Target, a DinB-like domain-containing protein from Chloroflexota: MTSTQEKITVTRDELFAHLNTTVAQFIELYQHIPNPEAVQVDAWTAKNVLCHVTFWHESFARNVRDLVNDIPPRPLKGRYADLNQQCFAEMDPLPIETILQRFSNAQDTIRANVFNPKLTLIPYKKGSRDYTPEEHLYIVTEHVQDHLQTIKKIISRRKA

Starting nanobody, numbered sequentially along the chain: QVQLVESGGGLVQPGGSLRLSCAASGFIFEDYTMNWYRQVPGQGLEWVTSIEDDGSIDYADSVKGRFTVSRDNPKSTVSLQMNSLKPEDTGVYYCMALGRFGVWRKHWGQGTQVTVSS

Predicted starting complex, target first:
């Protein structure tokens, strides 16, 4: 056992509650950004960030749903740069409201499935390590939380 | 807690070879994309190569065919074999770890100097 492993000491219920709160905050933030295409977040726009977060949320949702329904899951495959390009090609043309609805629907799908006792390991990305439901909930929450905090700081500075 | 330590830099003649190593700790190494960047004198930071958590590899055009990246997940190390070195490869080489989802949590090493000179 190495000291480099992340330890998850909270229950699946607690991990999901944190994710659910974080997702709700993320959705509310975007409901109050007038023009997310005009907000720069490093190399991406705030709209790109929403697309990216939604894309991975849908992947998690789809994989857990498929596992629960005895359908072989099809995790995302390829280099991160290619996946980002695929994501933006599909989702950049969509209205913000549509992307937010997809994000919310993905969260509902996770809620409906992630507690199923048949779940053991959930694929993340083809060729990458598979995660327990607890690990998956933790890393997705941290991902959404980090983007949420970054965008909040950027927006706060622009209003000042 | 997170630590990346590069080693293996030095002075080498044009046409020579060096092998850089980056030892990582404080995170789940096998889940991260490992990158090499270099700071060339008088220029900005330049991406050199990436090796992703699924093993996918990509190189900057300027180093293709000369440089080879590899990772040893049990040892939490990433290596860069640099062959056919040119004076333009001179710079400080940085290891960078990029977390899951390909844009999450960047960690940088302190760098190791590579000097290619006659």
């Amino acid at each position: 056992m190495t000291s480099t492993q992340e330890k998850i000491t909270v229950t699946r219920d607690e991990l999901f509650a944190h994710l659910n709160t974080t997702v709700a905050q993320f959705i509310e933030l975007y409901q109050h950004i007038p023009n997310p295409e005009a907000v720069q977040v490093d190399a991406w726009t705030a709209k790109n960030v929403l697309c990216h977060v939604t894309f991975w949320h849908e992947s998690f949702a789809r994989n857990v749903r498929d596992l629960v329904n005895d359908i072989p899951p099809r995790p995302l495959k390829g280099r991160y740069a290619d996946l980002n390009q695929q994501c933006f090609a599909e989702m950049d043309p969509l209205p913000i409201e549509t992307i937010l609805q997809r994000f919310s629907n993905a969260q509902d799908t996770i809620r409906a499935n992630v507690f199923n006792p048949k779940l053991t390991l959930i694929p993340y990305k083809k060729g990458s390590r598979d995660y327990t439901p607890e690990e998956h909930l933790y890393i997705v929450t941290e991902h959404v939380q980090d983007h949420l905090q970054t965008i909040k700081k950027i927006i706060s500075r622009r209003k000042a | 807690q997170v630590q990346l330590v590069e080693s293996g830099g030095g002075l080498v003649q044009p046409g020579g070879s060096l092998r850089l190593s980056c030892a990582a700790s404080g995170f789940i190494f096998e889940d991260y994309t490992m990158n090499w960047y270099r700071q060339v004198p008088g220029q900005g930071l330049e991406w050199v190569t990436s090796i992703e958590d699924d093993g996918s590899i990509d190189y900057a055009d300027s180093v293709k065919g000369r440089f080879t990246v590899s990772r040893d997940n049990p040892k939490s190390t990433v290596s860069l074999q640099m062959n056919s070195l040119k004076p333009e490869d001179t710079g400080v080489y940085y290891c960078m770890a990029l977390g899951r989802f390909g844009v999450w949590r960047k960690h940088w090493g302190q760098g190791t100097q590579v000097t290619v000179s006659s």

All structures and effects described here are computed, and none rests on a binding measurement.

## Mutant 1

What does G26S+I28Y+R105G do to the starting baseline? Binder Gly26 grazes target Thr4, Ile28 rests against Gln5 and Glu6, and Arg105 forms salt bridges with Glu142 and Asp146.

Prediction: The modelled interaction gets much weaker. Ser26 and Gly105 hold no lasting contact, Tyr28 only brushes target Arg129, and binder Asp53 and Trp104 lose hydrogen bonds. The damage cannot be assigned to one mutation.

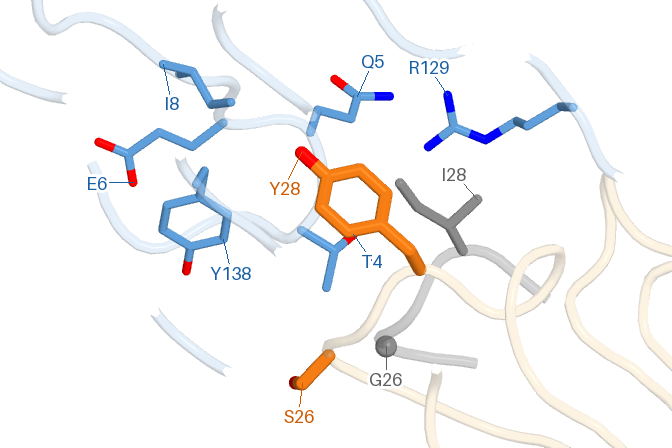
I28Y and G26S near target Thr4, Gln5, Glu6 and Arg129, with old side chains gray, new ones orange and target residues blue. Dashes in these pictures mark polar contacts in a single prediction; a bond that most other predictions lack is treated as absent in the text.

## Mutant 2

How does I28L+T33V+F101W fare? Besides binder Ile28, it changes Thr33, which skims target Tyr80, and Phe101, which sits in a pocket of target Trp56, Tyr124, Ile139, Val140 and His143.

Prediction: This is a poorer predicted binder. Trp101 adds target His52 and Val33 meets Tyr80 more fully, but Leu28 leaves Gln5 and Glu6. That loss, or crowding in the pocket, may outweigh the gains.

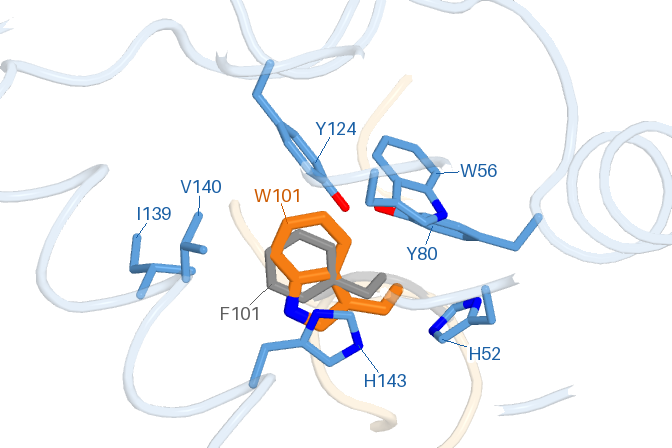
F101W among target His52, Trp56, Tyr124 and His143.

## Mutant 3

What follows from S56W+F101V+V103D? Binder Ser56 lies against target Arg79, Phe101 occupies the pocket, and Val103 touches Trp44 and His52.

Prediction: Binding is much less likely, by the model. Trp56 of the binder adds target Gly78, but Val101 loses Tyr124, Ile139 and Val140, and Asp103 leaves its aromatic neighbours. Lost nonpolar contact in CDR3 is a plausible cause.

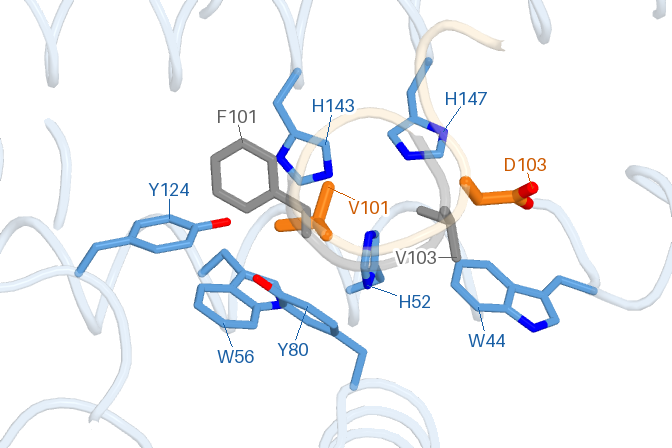
F101V and V103D near target Trp44, His52, Trp56 and His143.

## Mutant 4

What about I28N+E30Y+R100L+F101M? Alongside binder Ile28 and Phe101, it replaces Glu30, paired with target Arg129, and Arg100, which pairs with Glu6, hydrogen-bonds to Tyr131 and touches Ile139.

Prediction: The set is predicted to weaken binding greatly. Tyr30 and Leu100 keep target contact but forfeit the salt bridges, Asn28 leaves Gln5 and Glu6, and Met101 misses Ile139 and Val140. Any of these could contribute.

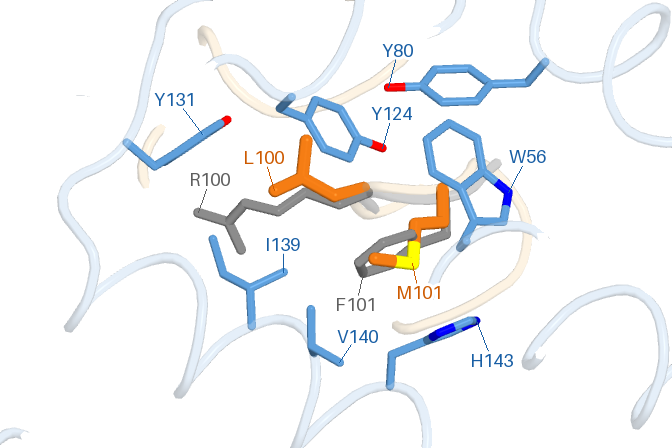
F101M and R100L near target Trp56, Tyr124, Tyr131 and Ile139.

## Mutant 5

Where does E30Q+D58Y+F101Y+R105Q lead? Binder Glu30 pairs with target Arg129, Asp58 with Arg79, and Arg105 with Glu142 and Asp146, while Phe101 fills the pocket.

Prediction: The modelled interaction gets stronger, and this becomes the baseline. Tyr101 keeps most pocket contacts and Tyr58 lies against target Arg79, while Gln30 and Gln105 contribute little contact. Those salt bridges appear dispensable, though the source of the gain is unclear.

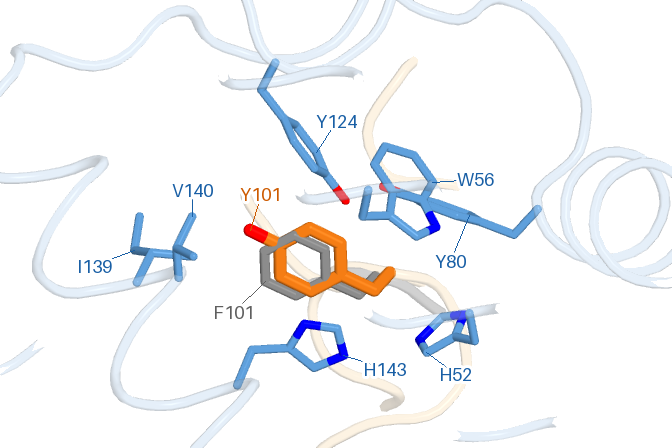
F101Y among target Trp56, Tyr124, Ile139 and His143.

## Mutant 6

What is the effect of T33S, which removes a methyl group from a binder residue in light contact with target Tyr80?

Prediction: It is predicted to be strongly deleterious. Ser33 grazes Tyr80 just as threonine does, so the contacts do not explain the result. The branched side chain may support the binder's own loop shape.

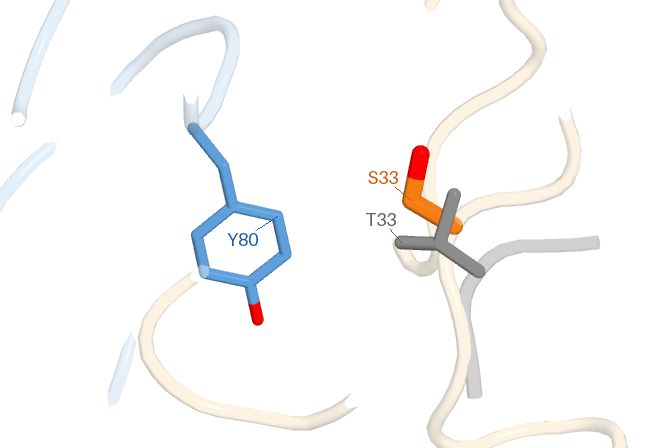
T33S beside target Tyr80.

## Mutant 7

How does E52D+Y58F+Y101L+G102I compare? Binder Glu52 touches target Arg79 and hydrogen-bonds to the Tyr80 backbone, Tyr58 meets Arg79, Tyr101 fills the pocket, and Gly102 skims Tyr80.

Prediction: This is a far poorer predicted binder. The model cannot place it reliably on the target, so new contacts cannot be read or any one mutation blamed.

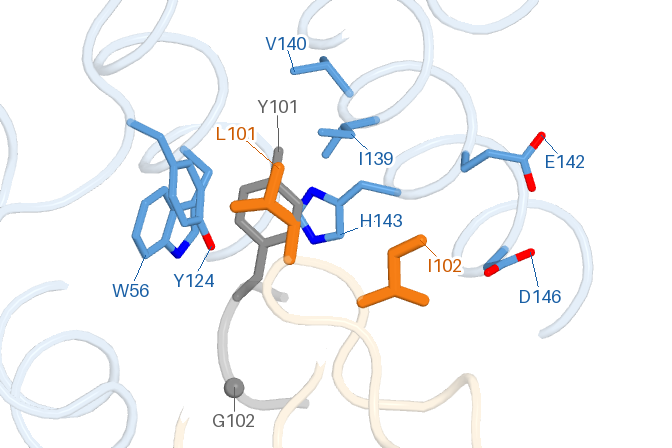
Y101L and G102I near target Trp56, Tyr124, Ile139 and His143.

## Mutant 8

What does Q30V+D54Q+R100I do? Binder Gln30 brushes target Arg129, Asp54 pairs with Lys125 and touches Gly127, and Arg100 contacts Tyr131 and Ile139.

Prediction: The mutant is far less likely to bind, by the model, and its placement is again uncertain. Removing the charge that faces target Lys125 is one possible cause.

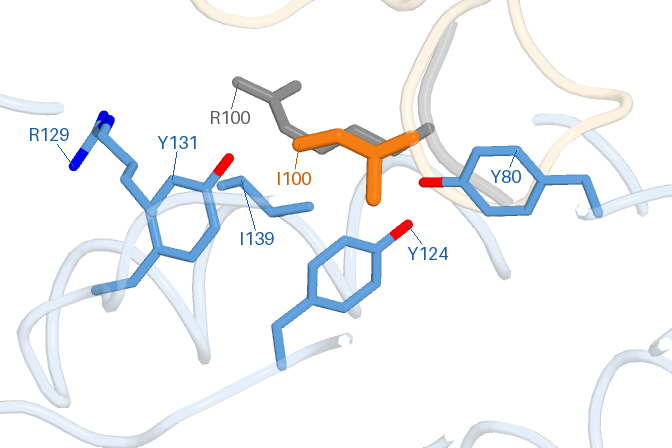
R100I near target Arg129, Tyr131 and Ile139.

## Mutant 9

What happens with D54M alone, replacing the binder's aspartate beside target Lys125 and Gly127?

Prediction: The modelled interaction weakens sharply. Met54 runs along target Gly127, Ser128 and Arg129 and makes a backbone hydrogen bond, but the Lys125 salt bridge disappears and binder Asp31 loses target Tyr131. Wider contact apparently cannot replace these polar links.

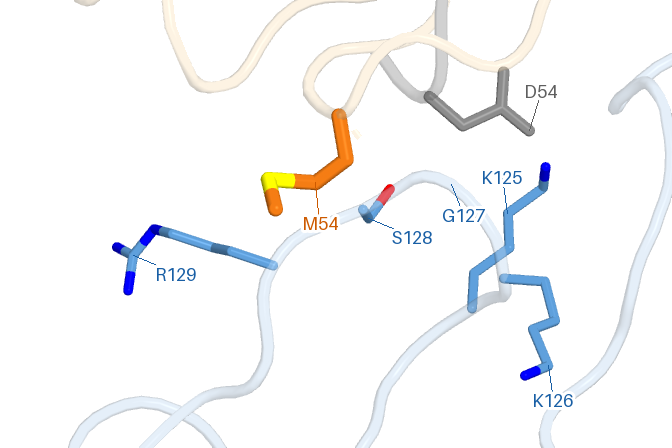
D54M beside the target loop from Lys125 to Arg129.

## Mutant 10

What does Y101L do by itself? The binder's tyrosine contacts target Trp56, Tyr124, Ile139 and His143.

Prediction: A large weakening of binding is predicted. Leu101 keeps the backbone hydrogen bond to target Tyr124 but loses Ile139, and neighbouring CDR3 contacts shift. A flat six-membered ring probably fills this aromatic-lined pocket better.

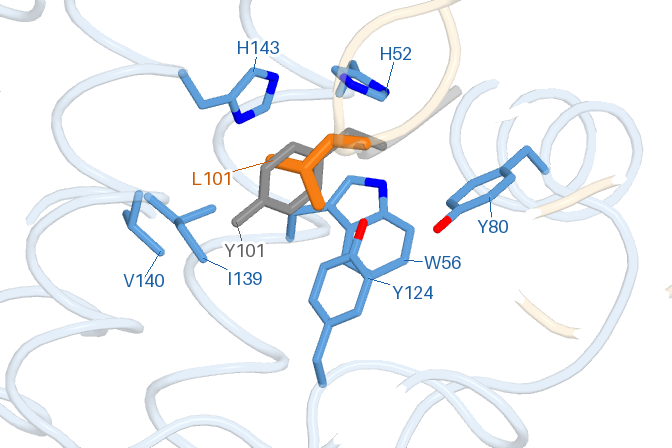
Y101L among target Trp56, Tyr124, Ile139 and His143.

## Mutant 11

How does E52R fare? Binder Glu52 lies against target Arg79 and Tyr80, accepting a hydrogen bond from the latter's backbone.

Prediction: It is predicted to be highly deleterious, and no dependable binding arrangement emerges. Arginine cannot accept that hydrogen bond, and its charge would probably be repelled by target Arg79 and Lys125.

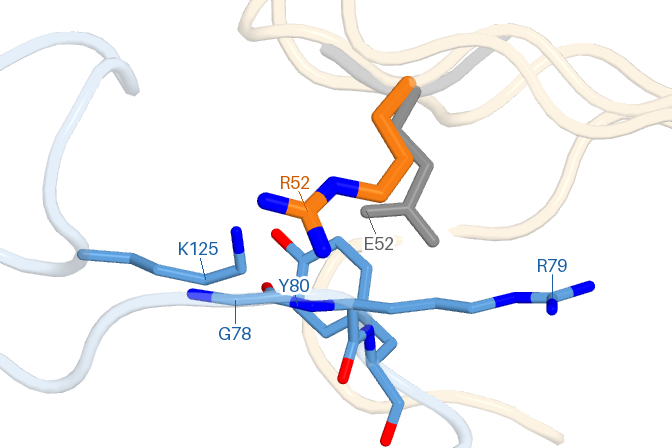
E52R laid onto the baseline's pose, near target Arg79, Tyr80 and Lys125.

## Mutant 12

What comes of W104T? Binder Trp104 lies along target Glu142, His143 and Asp146, hydrogen-bonding to the last.

Prediction: The mutation is predicted to be beneficial and enters the baseline. Thr104 meets target His147, while binder Gln105 gains a hydrogen bond to Asp146 and Arg100 a salt bridge with Glu142. The smaller residue may let CDR3 settle better against this helix.

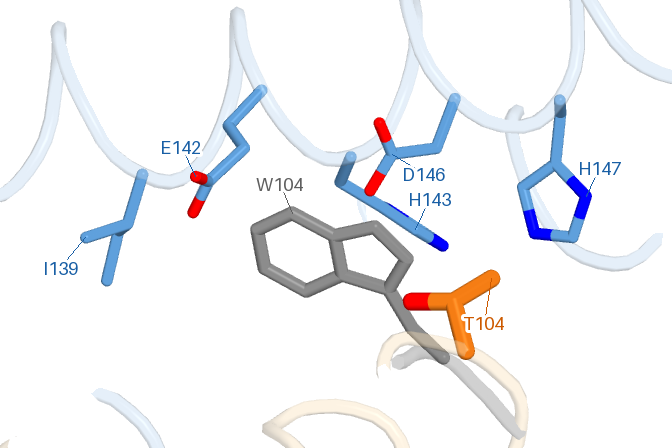
W104T near target Glu142, His143, Asp146 and His147.

## Mutant 13

What does R100P change? Binder Arg100 pairs with target Glu6 and Glu142, hydrogen-bonds to Tyr131 and touches Ile139, but sits near the like charge of Arg129.

Prediction: The change is predicted to be about neutral, and the baseline stands. Pro100 keeps only target Ile139, while binder Tyr101 and Thr104 gain contacts. These gains, a stiffer loop and relief from repulsion may offset the lost polar bonds.

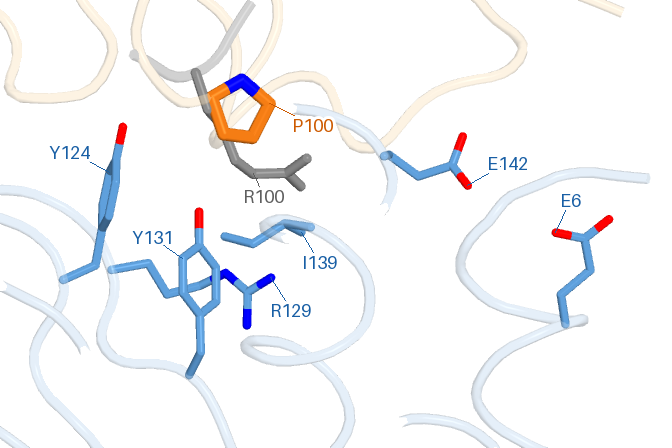
R100P near target Glu6, Arg129, Tyr131, Ile139 and Glu142.

## Mutant 14

What about D54N, which keeps the shape of the binder residue paired with target Lys125 but removes its charge?

Prediction: The result is a poorer predicted binder. Asn54 hydrogen-bonds to the target's Lys126 backbone, and binder Glu52 pairs with Lys125 instead. As with methionine, the substitute contacts seem to be worth less than an acid at position 54.

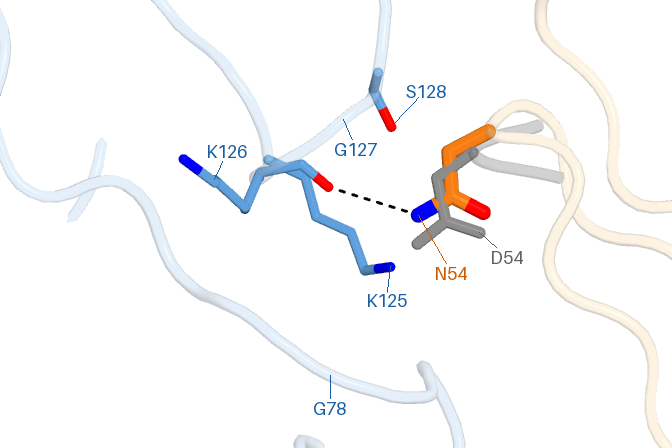
D54N beside target Lys125, Lys126 and Gly127.

## Mutant 15

How does I28W+Y58I+R100P compare? Binder Ile28 touches target Gln5 and Glu6, Tyr58 meets Arg79, and Arg100 reaches Glu6, Tyr131, Ile139 and Glu142.

Prediction: The combination is predicted to strengthen binding and becomes the baseline. Trp28 hydrogen-bonds to the target's Glu6 backbone and spreads across Ile8, Glu135, Tyr138 and Ile139. Ile58 retains Arg79, and Pro100 retains Ile139. Since R100P alone is neutral, the broad indole contact is the likeliest contributor, though it is not tested separately.

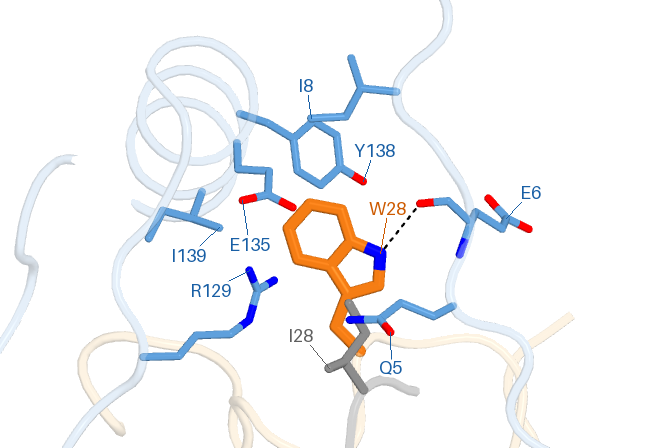
I28W near target Glu6, Ile8, Glu135, Tyr138 and Ile139.

## Mutant 16

What follows from D54G+I57V+Y101L? Binder Asp54 pairs with target Lys125, Ile57 grazes Arg79, and Tyr101 fills the pocket, its backbone hydrogen-bonded to Tyr80 and Tyr124.

Prediction: The modelled interaction gets far weaker. Val57 gains a backbone hydrogen bond to target Arg79, but Gly54 loses Lys125, and Leu101 loses Val140 and the Tyr80 bond. This fits the earlier single mutations at positions 54 and 101.

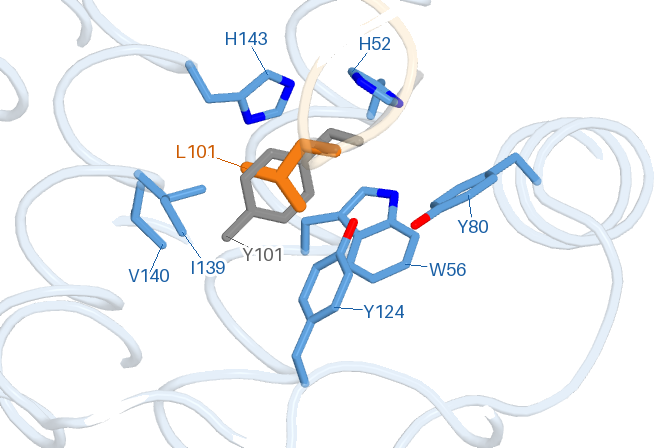
Y101L among target Trp56, Tyr80, Tyr124 and Val140.

## Mutant 17

What does I57L+P100F+T104S do? Binder Ile57 skims target Arg79, Pro100 touches Ile139, and Thr104 rests against His143, Asp146 and His147.

Prediction: Binding becomes much less likely, by the model. Leu57 loses contact, Phe100 adds no partner beyond target Ile139, and Ser104 only brushes the helix. Binder Trp28 and Tyr101 each lose a hydrogen bond, suggesting a shifted fit.

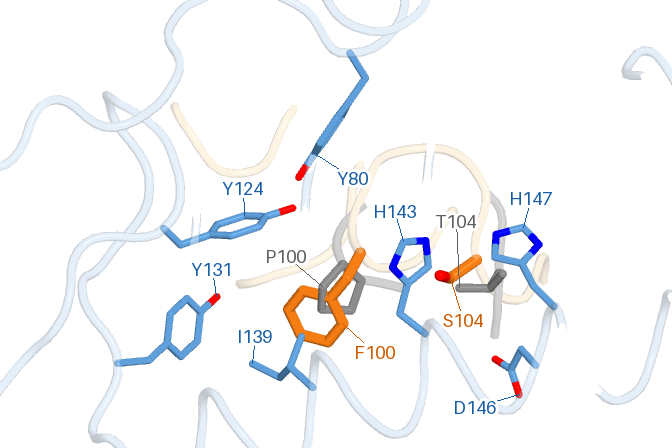
P100F and T104S near target Ile139, His143, Asp146 and His147.

## What the predictions favor

The best design is mutant 15, which carries I28W+E30Q+D58I+R100P+F101Y+W104T+R105Q. It is a far better predicted binder than the start, and its interface is modelled with confidence.

Final sequence: QVQLVESGGGLVQPGGSLRLSCAASGFWFQDYTMNWYRQVPGQGLEWVTSIEDDGSIIYADSVKGRFTVSRDNPKSTVSLQMNSLKPEDTGVYYCMALGPYGVTQKHWGQGTQVTVSS

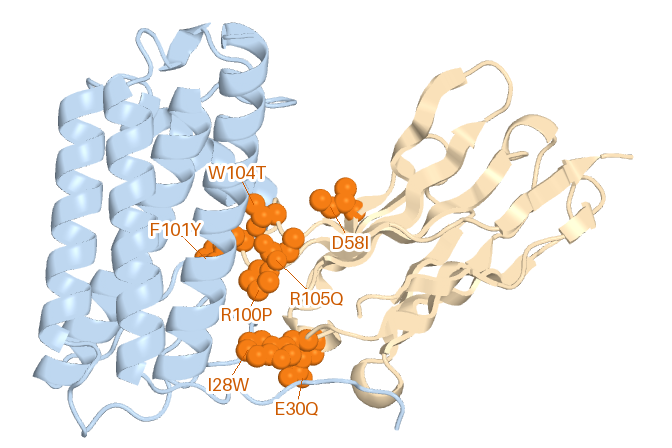
The final complex, with the target pale blue, the binder pale orange and side chains that differ from the start as orange spheres.

In CDR3, the predictions favor tyrosine or phenylalanine at binder position 101, in the pocket around target Trp56, Tyr124, Ile139 and His143. Threonine suits position 104 better than tryptophan, and Val103 supplies nonpolar contact with target Trp44. Position 100 accepts proline as readily as arginine.

In CDR2, they favor acids facing the target's basic loops: binder Glu52 by Arg79 and Tyr80, and Asp54, alongside Asp53, by Lys125. In CDR1, the best design lays Trp28 across target Ile8, Tyr138 and Ile139, and keeps Asp31 against Arg129 and Tyr131. The starting salt bridges from binder positions 30, 58 and 105 appear optional.

The predictions argue against leucine or other nonaromatic residues at binder position 101, a positive charge at 52, an uncharged residue at 54, and trimming Thr33 to serine.